Scientist: The target is a DUF4286 domain-containing protein from Bacteroidales: MLIFNITYLVSDKVRAPWLTWVREQHIPFMLNSNYFTQPQLARVITSAEQEGTSFSVQFRVEDMRTLKLWNQEFSAEFKEECSRQFGSEVVFFTTVLDLIDHN

The starting antibody Fv is: VH: EVQLVESGPGLVKPSETLSLTCTVSRFSEGGYIYTWIRQPPGKGLEWIGGILGSGRTFYSSWAKSRVTISVDTSKNQFSLKLSSVTAADTAVYYCARPDDENSPSFLGLDLWGQGTLVTVSS VL: DIQMTQSPSSLSASVGDRVTITCQSIKSLIGMAAGWYQQKPGKAPKLLIYEFFYLESGVPSRFSGSGSGTDFTLTISSLQPEDFATYYCAGFDIENKLGTFGQGTKVEIK

Predicted structure:
């Protein structure tokens, strides 16, 4: 079991509409692929003086093979969906975590 | 296909301001970070900071007090100003950005300028 | 700033060898992403791998990345003559909203 994490850097200008978008459009888009479950949205606690807020959006995915299948099928839309709404006000990167302990 | 070219004086006197411009053949409408990196002779890469097309900036902690990065999308340029330079600021300066055909990742700096050497000398 | 420590600082290897370079962050953060760059003397760095498993277009399949939160690895499965270069890891510290580079690993002919 893996965690697919997306870290968004969101400008103060678009923070509120981005939060609406992530809840109402982004998370449903990811879940609708049927590769992901258990969405989590969190604000990254920071001490930085630089502008903007960081958020973590996480999903469970069974294994790397499944994640690669999702990537082949959906990566073009995934890359574009945020940019289409927010342009350069939001950037992101992804990480994959191996879920070692879960109950 | 997207090209970046650094330009500016190769020699700067101590205590003055180092000023560089990166000309980009095409700016992207997406969330891509236009980045400055430097490399002192014989040393490693050092991240300076970056700017989004919106003007939002990100700086390393040492850069925050001395560096201003700005963008002019109408000229397809972003620039670096580094104040109060010393010999420690002698380096090759690179501009870089992600390719919008690949990943929007901040770490995906796949497009680089050739670099320009800036020497700080009296 | 967040520090990224590469290991080893240099290594000697022969053509055909399997080479492994590691990079550690002093922070264990979800927002710590990794990228790997290759640099030859007098040239700009070249992106090899970003976001731990995305291979840049045109990069040979002998290059692979792996890792989690604090530990990141670049592997060259069968070293080729053109792979003798300096390799840098890069990280992004989401807490401080800044990037950083490791100190580099020089791969030399044995």
């Amino acid at each position: 079991m893996l965690i697919f994490n997306i870290t968004y850097l969101v400008s103060d200008k678009v923070r509120a509409p981005w939060l609406t978008w992530v809840r109402e459009q982004h998370i449903p888009f990811m879940l609708n692929s049927n590769y992901f479950t258990q969405p989590q949205l969190a604000r990254v606690i920071t001490s930085a003086e630089q502008e903007g807020t960081s958020f973590s959006v996480q999903f469970r995915v069974e294994d790397m093979r499944t994640l690669k299948l999702w990537n082949q099928e959906f990566s073009a839309e995934f890359k574009e969906e945020c940019s289409r709404q927010f342009g350069s006000e939001v950037v992101f990167f992804t990480t994959v975590l191996d879920l070692i302990d879960h109950n | 296909e997207v090209q970046l070219v650094e330009s500016g004086p190769g020699l700067v006197k101590p205590s003055e301001t180092l000023s560089l411009t990166c000309t980009v053949s095409r700016f992207s409408e997406g969330g891509y970070i236009y980045t400055w990196i430097r490399q002192p002779p014989g040393k490693g890469l050092e991240w300076i900071g970056g700017i989004l097309g919106s003007g939002r900036t990100f700086y390393s902690s040492w850069a925050k007090s001395r560096v201003t990065i700005s963008v002019d999308t109408s000229k397809n340029q972003f620039s670096l100003k580094l104040s109060s330079v010393t010999a420690a600021d002698t380096a090759v300066y690179y501009c870089a950005r992600p390719d919008d055909e690949n990943s929007p990742s901040f770490l995906g700096l796949d497009l680089w300028g050739q670099g320009t050497l800036v020497t700080v000398s009296s | 700033d967040i520090q990224m420590t590469q290991s080893p600082s240099s290594l000697s290897a022969s053509v055909g060898d399997r080479v492994t370079i590691t990079c550690q962050s002093i922070k264990s953060l979800i927002g710590m992403a990794a990228g790997w760059y290759q640099q030859k003397p007098g040239k700009a760095p070249k992106l090899l791998i970003y976001e731990f498993f995305y291979l840049e277009s045109g990069v040979p399949s002998r290059f692979s990345g792996s890792g989690s939160g604090t530990d990141f690895t670049l592997t060259i499965s069968s070293l080729q003559p053109e792979d003798f270069a300096t390799y840098y890891c890069a990280g992004f510290d989401i807490e401080n909203k800044l990037g950083t580079f490791g100190q580099g690993t020089k791969v030399e002919i044995k």

Where does it sit?

Colleague: Across target strands bearing L9 and V91 to V96, nearby loops and helical K79. H: and L: mark the antibody's heavy and light chains, each numbered sequentially; unprefixed residues are the target's. All structures and outcomes here are computed, so real binding may differ.

Scientist: Take F to T at position H:58, which packs on L9, with S to D at H:103, which grazes K79. Is this mutant a weaker or stronger partner?

Colleague: Far weaker, the prediction says, with no reliable pose. Losing the ring against L9 may matter, but either change could be responsible.

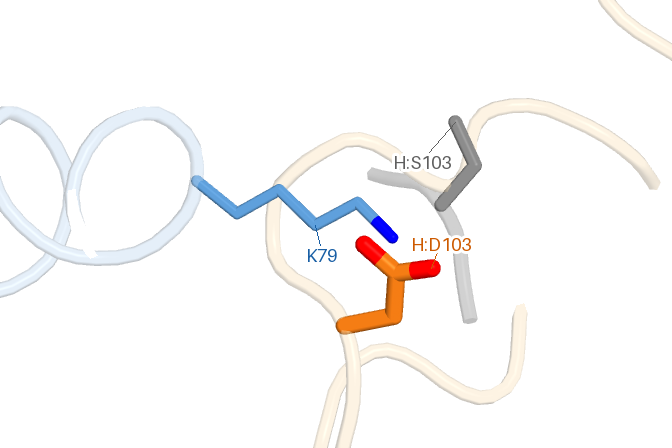
H:S103D near K79, overlaid on the earlier pose, with the old side chain gray, the new orange and the target blue. In every panel, a dashed line is a polar contact in that particular model; some don't hold up in repeat predictions, and the text doesn't count them.

Scientist: Try E to D at L:95, which rests on T46, and K to R at L:97, which touches Q50 and hydrogen-bonds to G52's backbone. Is the target held less tightly?

Colleague: No, more tightly in the model, so this becomes the parent sequence. L:D95 only brushes T46 and A48, while L:R97 keeps Q50 and bonds to E51's backbone. New packing of H:S105 and H:F106 on F92 may help.

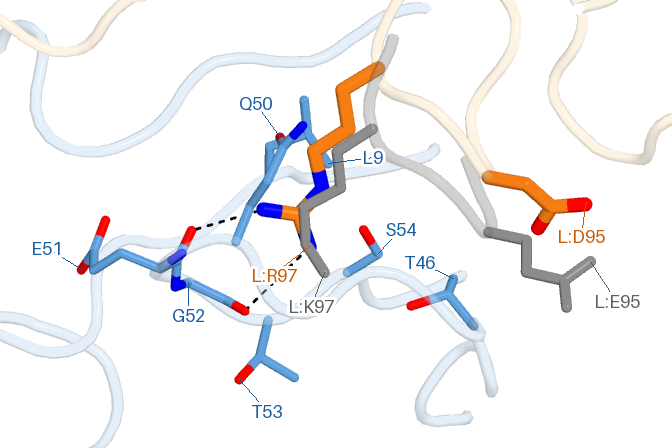
L:E95D and L:K97R beside T46, Q50, E51 and G52.

Scientist: Evaluate Y to W at H:32, which skims K79, with F to P at H:106, which lies against V91 and F92.

Colleague: A worse predicted binder. The tryptophan finds no steady contact and the proline keeps only F92, perhaps covering too little of this hydrophobic strand.

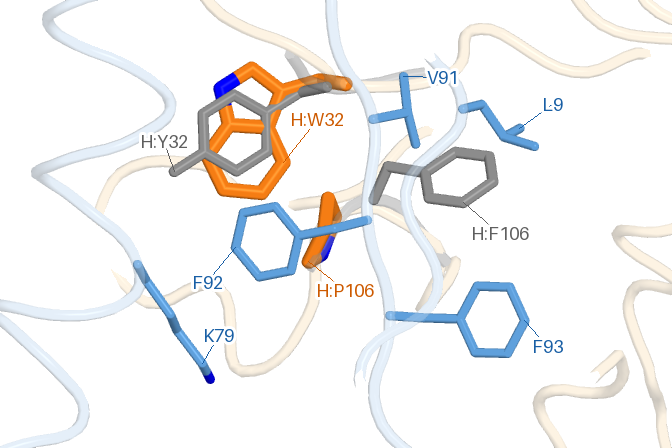
H:Y32W and H:F106P near K79, V91 and F92.

Scientist: Is D to V at H:100, whose backbone hydrogen-bonds to K79, weakening or strengthening?

Colleague: Weakening, by prediction. The bond disappears. Valine has the same backbone groups, so its branching may shift the loop.

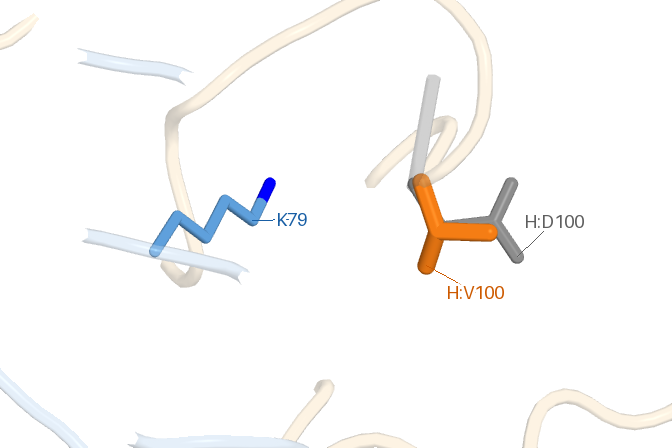
H:D100V beside K79.

Scientist: H:30 brushes S83, G87 and S88, and H:31 bonds backbone to backbone with G87. Does G to V at H:30 with G to T at H:31 loosen binding?

Colleague: Yes, it is expected to. Valine packs on S83, but the G87 bond goes. This close approach may need glycine's small size or flexibility.

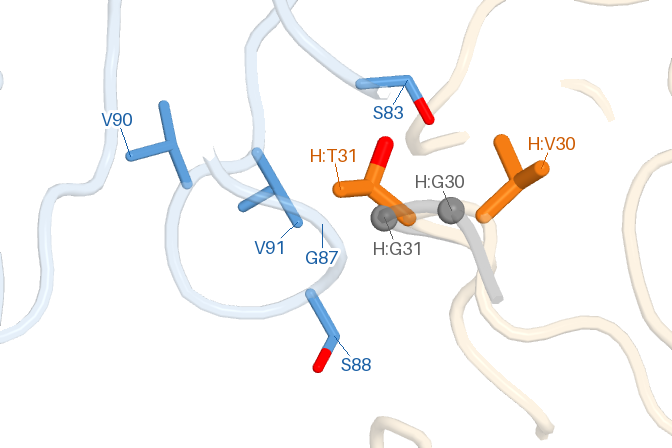
H:G30V and H:G31T near S83, G87 and S88.

Scientist: How about D to W at H:100, the K79 partner, with A to P at L:33, which sits on F93?

Colleague: A far worse binder, as modelled. Both contacts survive, and tryptophan adds packing on K79. However, H:G31 loses G87 and H:S105 loses F92 and F93, suggesting displaced loops.

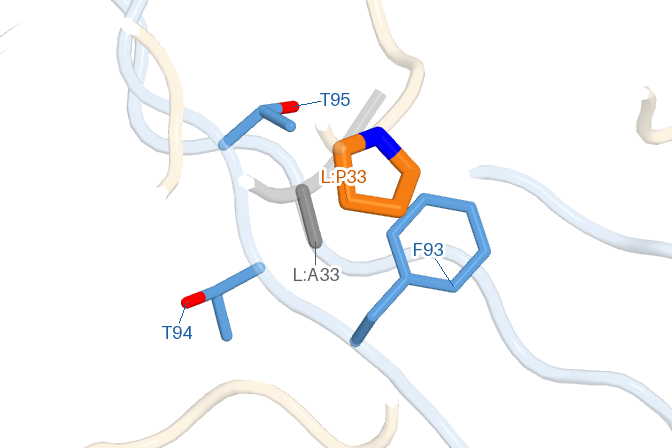
L:A33P beside F93, T94 and T95.

Scientist: Consider S to N at H:54, whose backbone bonds to S88, and L to N at L:29, which has no steady contact. Weaker or stronger?

Colleague: Stronger in the prediction, giving a new parent sequence. H:N54 packs on S88 and hydrogen-bonds to its backbone and to E89. The amide plausibly suits this polar loop, though L:N29, still without steady contact, could contribute indirectly.

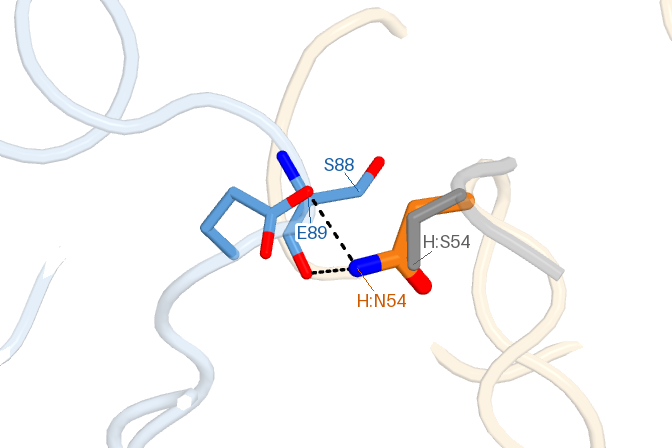
H:S54N beside S88 and E89.

Scientist: On this parent sequence, does D to V at H:100, still bonded to K79, loosen the grip?

Colleague: Yes, the model again has it looser. Valine merely grazes K79, and it lacks the negative charge that may favor sitting near lysine.

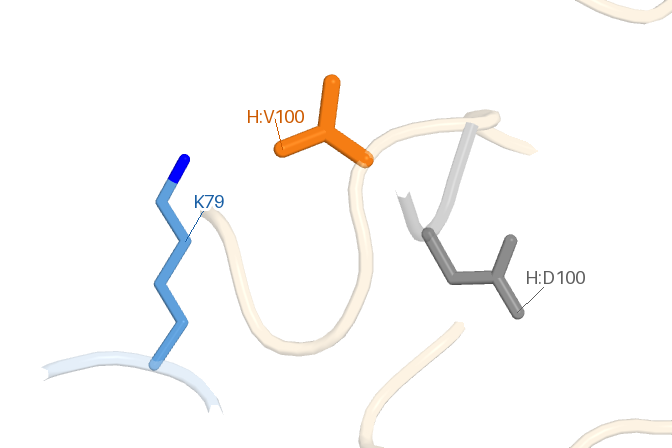
H:D100V near K79 in the updated design.

Scientist: Judge P to G at H:104, which leans on F92.

Colleague: Worse, computationally. Glycine gains a backbone bond with F92, but H:G31 loses G87. Proline's packing and rigidity may be worth more than the new bond.

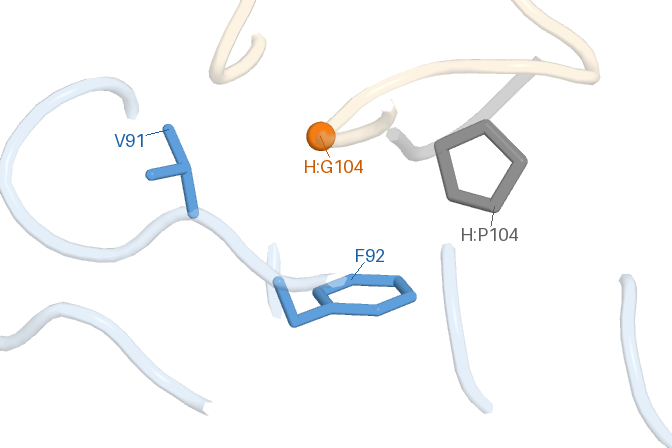
H:P104G near V91 and F92, with the old binder overlaid on the new pose.

Scientist: Take Y to T at L:54, without steady contact, and R to T at L:97, which touches L9 and bonds to S54 and the backbones of E51 and G52. Weaker or stronger?

Colleague: Predicted weaker. L:T54 skims N71, and L:T97 keeps only L9, probably too short to bridge to the loop. L:A33 and L:I94 also lose F93.

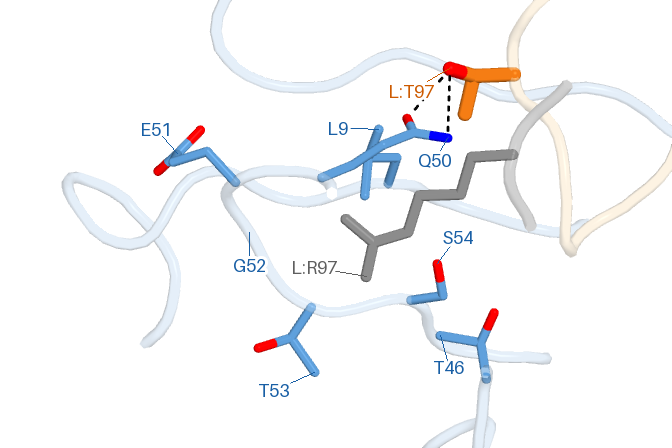
L:R97T near L9, E51, G52 and S54.

Scientist: The backbone at H:30 now bonds to S88. Is binding less tight with G to S there?

Colleague: Yes, less tight in the model. That bond and the H:G31 bond to G87 both vanish, suggesting that even a small side chain disturbs this loop.

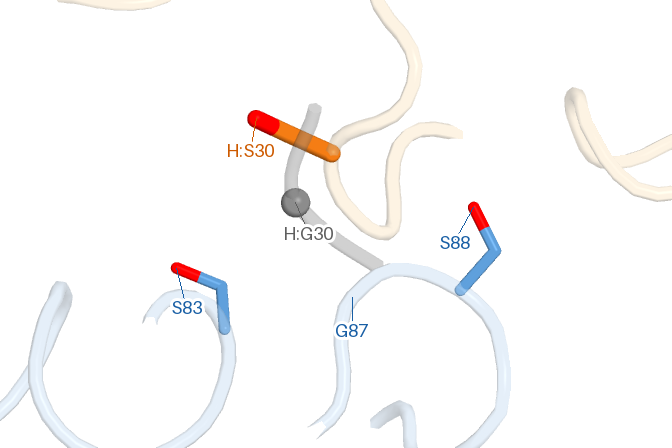
H:G30S near S83, G87 and S88.

Scientist: Evaluate R to M at H:56, which packs on E51, forms a salt bridge with it and bonds to its backbone.

Colleague: A better predicted binder, and the new parent sequence. Methionine packs on L9, while H:E29 and H:N54 gain backbone bonds to S88. Hydrophobic contact and the resettled loops may outweigh a salt bridge that competes with water.

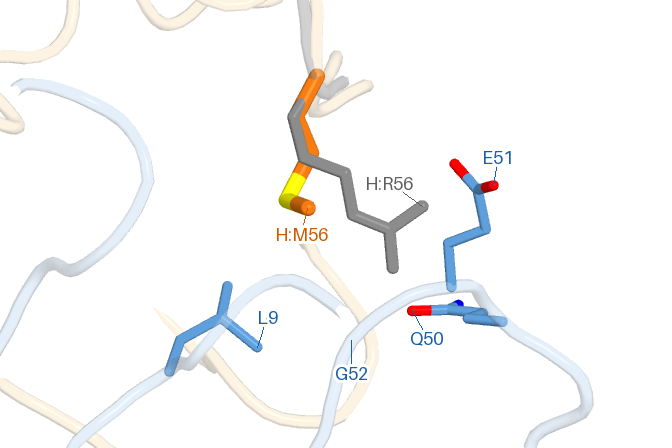
H:R56M near L9 and E51.

Scientist: Try F to N at H:106, which covers K79, V91 and F92, with Y to H at L:50, which grazes N71. Weaker or stronger?

Colleague: Much weaker, the model suggests. Asparagine packs on F92 and bonds to its backbone but gives up K79 and V91, and histidine has no steady contact. H:Y32 also loses K79. This patch probably needs a large nonpolar side chain.

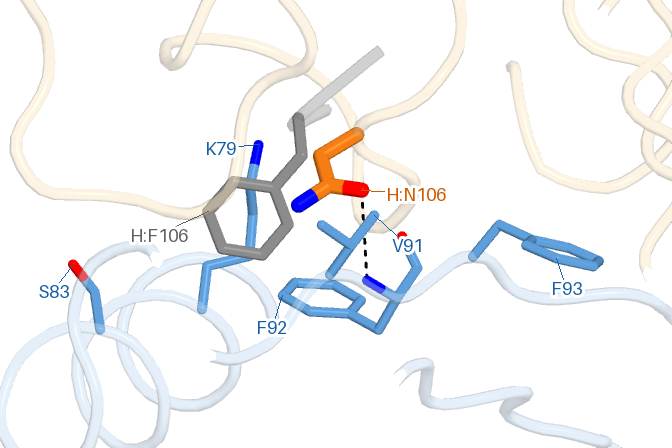
H:F106N near K79, V91 and F92.

Scientist: Does Y to W at L:54, now resting on N71, loosen binding?

Colleague: No, binding is predicted to tighten, and this becomes the parent sequence. Tryptophan lies against M64, L67, K68 and N71, so its larger ring likely buries more of the helix.

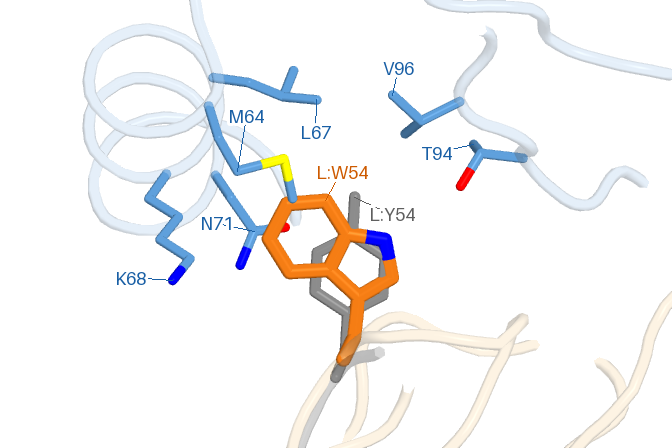
L:Y54W against M64, L67, K68 and N71.

Scientist: Assess S to R at H:105, which brushes K79, with I to V at L:30, which packs on N5 and bonds through its backbone to T7.

Colleague: A worse binder, by prediction. Valine keeps both contacts, and arginine only skims K79 and F92. H:Y32 and H:S103 lose K79, possibly because the added positive charge repels it.

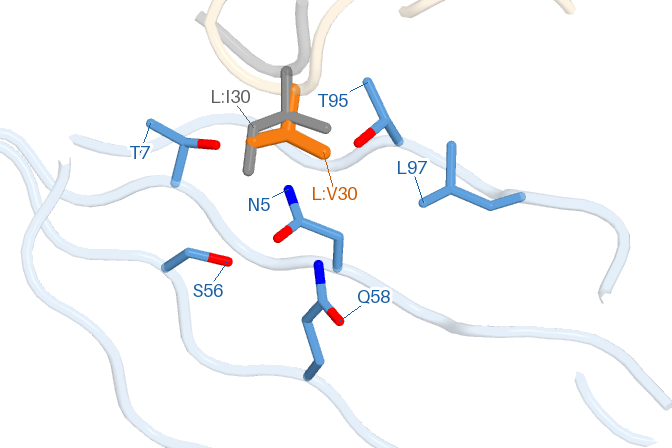
L:I30V near N5 and T7.

Scientist: Which design comes out best overall?

Colleague: The last parent sequence, carrying H:S54N, H:R56M, L:L29N, L:Y54W, L:E95D and L:K97R. It is predicted to bind far better than the start: VH: EVQLVESGPGLVKPSETLSLTCTVSRFSEGGYIYTWIRQPPGKGLEWIGGILGNGMTFYSSWAKSRVTISVDTSKNQFSLKLSSVTAADTAVYYCARPDDENSPSFLGLDLWGQGTLVTVSS VL: DIQMTQSPSSLSASVGDRVTITCQSIKSNIGMAAGWYQQKPGKAPKLLIYEFFWLESGVPSRFSGSGSGTDFTLTISSLQPEDFATYYCAGFDIDNRLGTFGQGTKVEIK

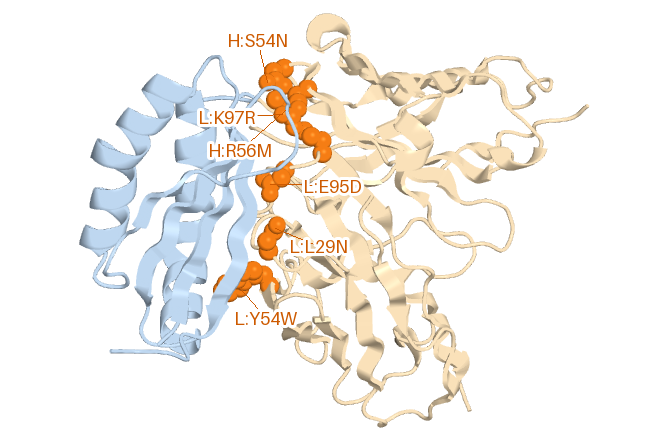
The final complex, with the target pale blue, the binder pale orange and changed side chains as orange spheres.

Scientist: So what does this target want?

Colleague: The predictions favor hydrophobic cover on the strands: H:F106 and H:L107 over V91 to F93, and H:F58 and L:I94 on L9. They favor a large aromatic at L:54 against the helix, and methionine over arginine at H:56. The target's loops suit hydrogen bonders, namely asparagine at H:54 for S88 and E89 and arginine at L:97 for Q50 and E51, while H:Y32 and H:S103 hold K79.

They disfavor replacing H:G30 or H:P104, and valine at H:100. With less certainty, since those changes come in pairs, they argue against replacing H:G31, shrinking H:58, H:106 or L:97, and adding positive charge beside K79.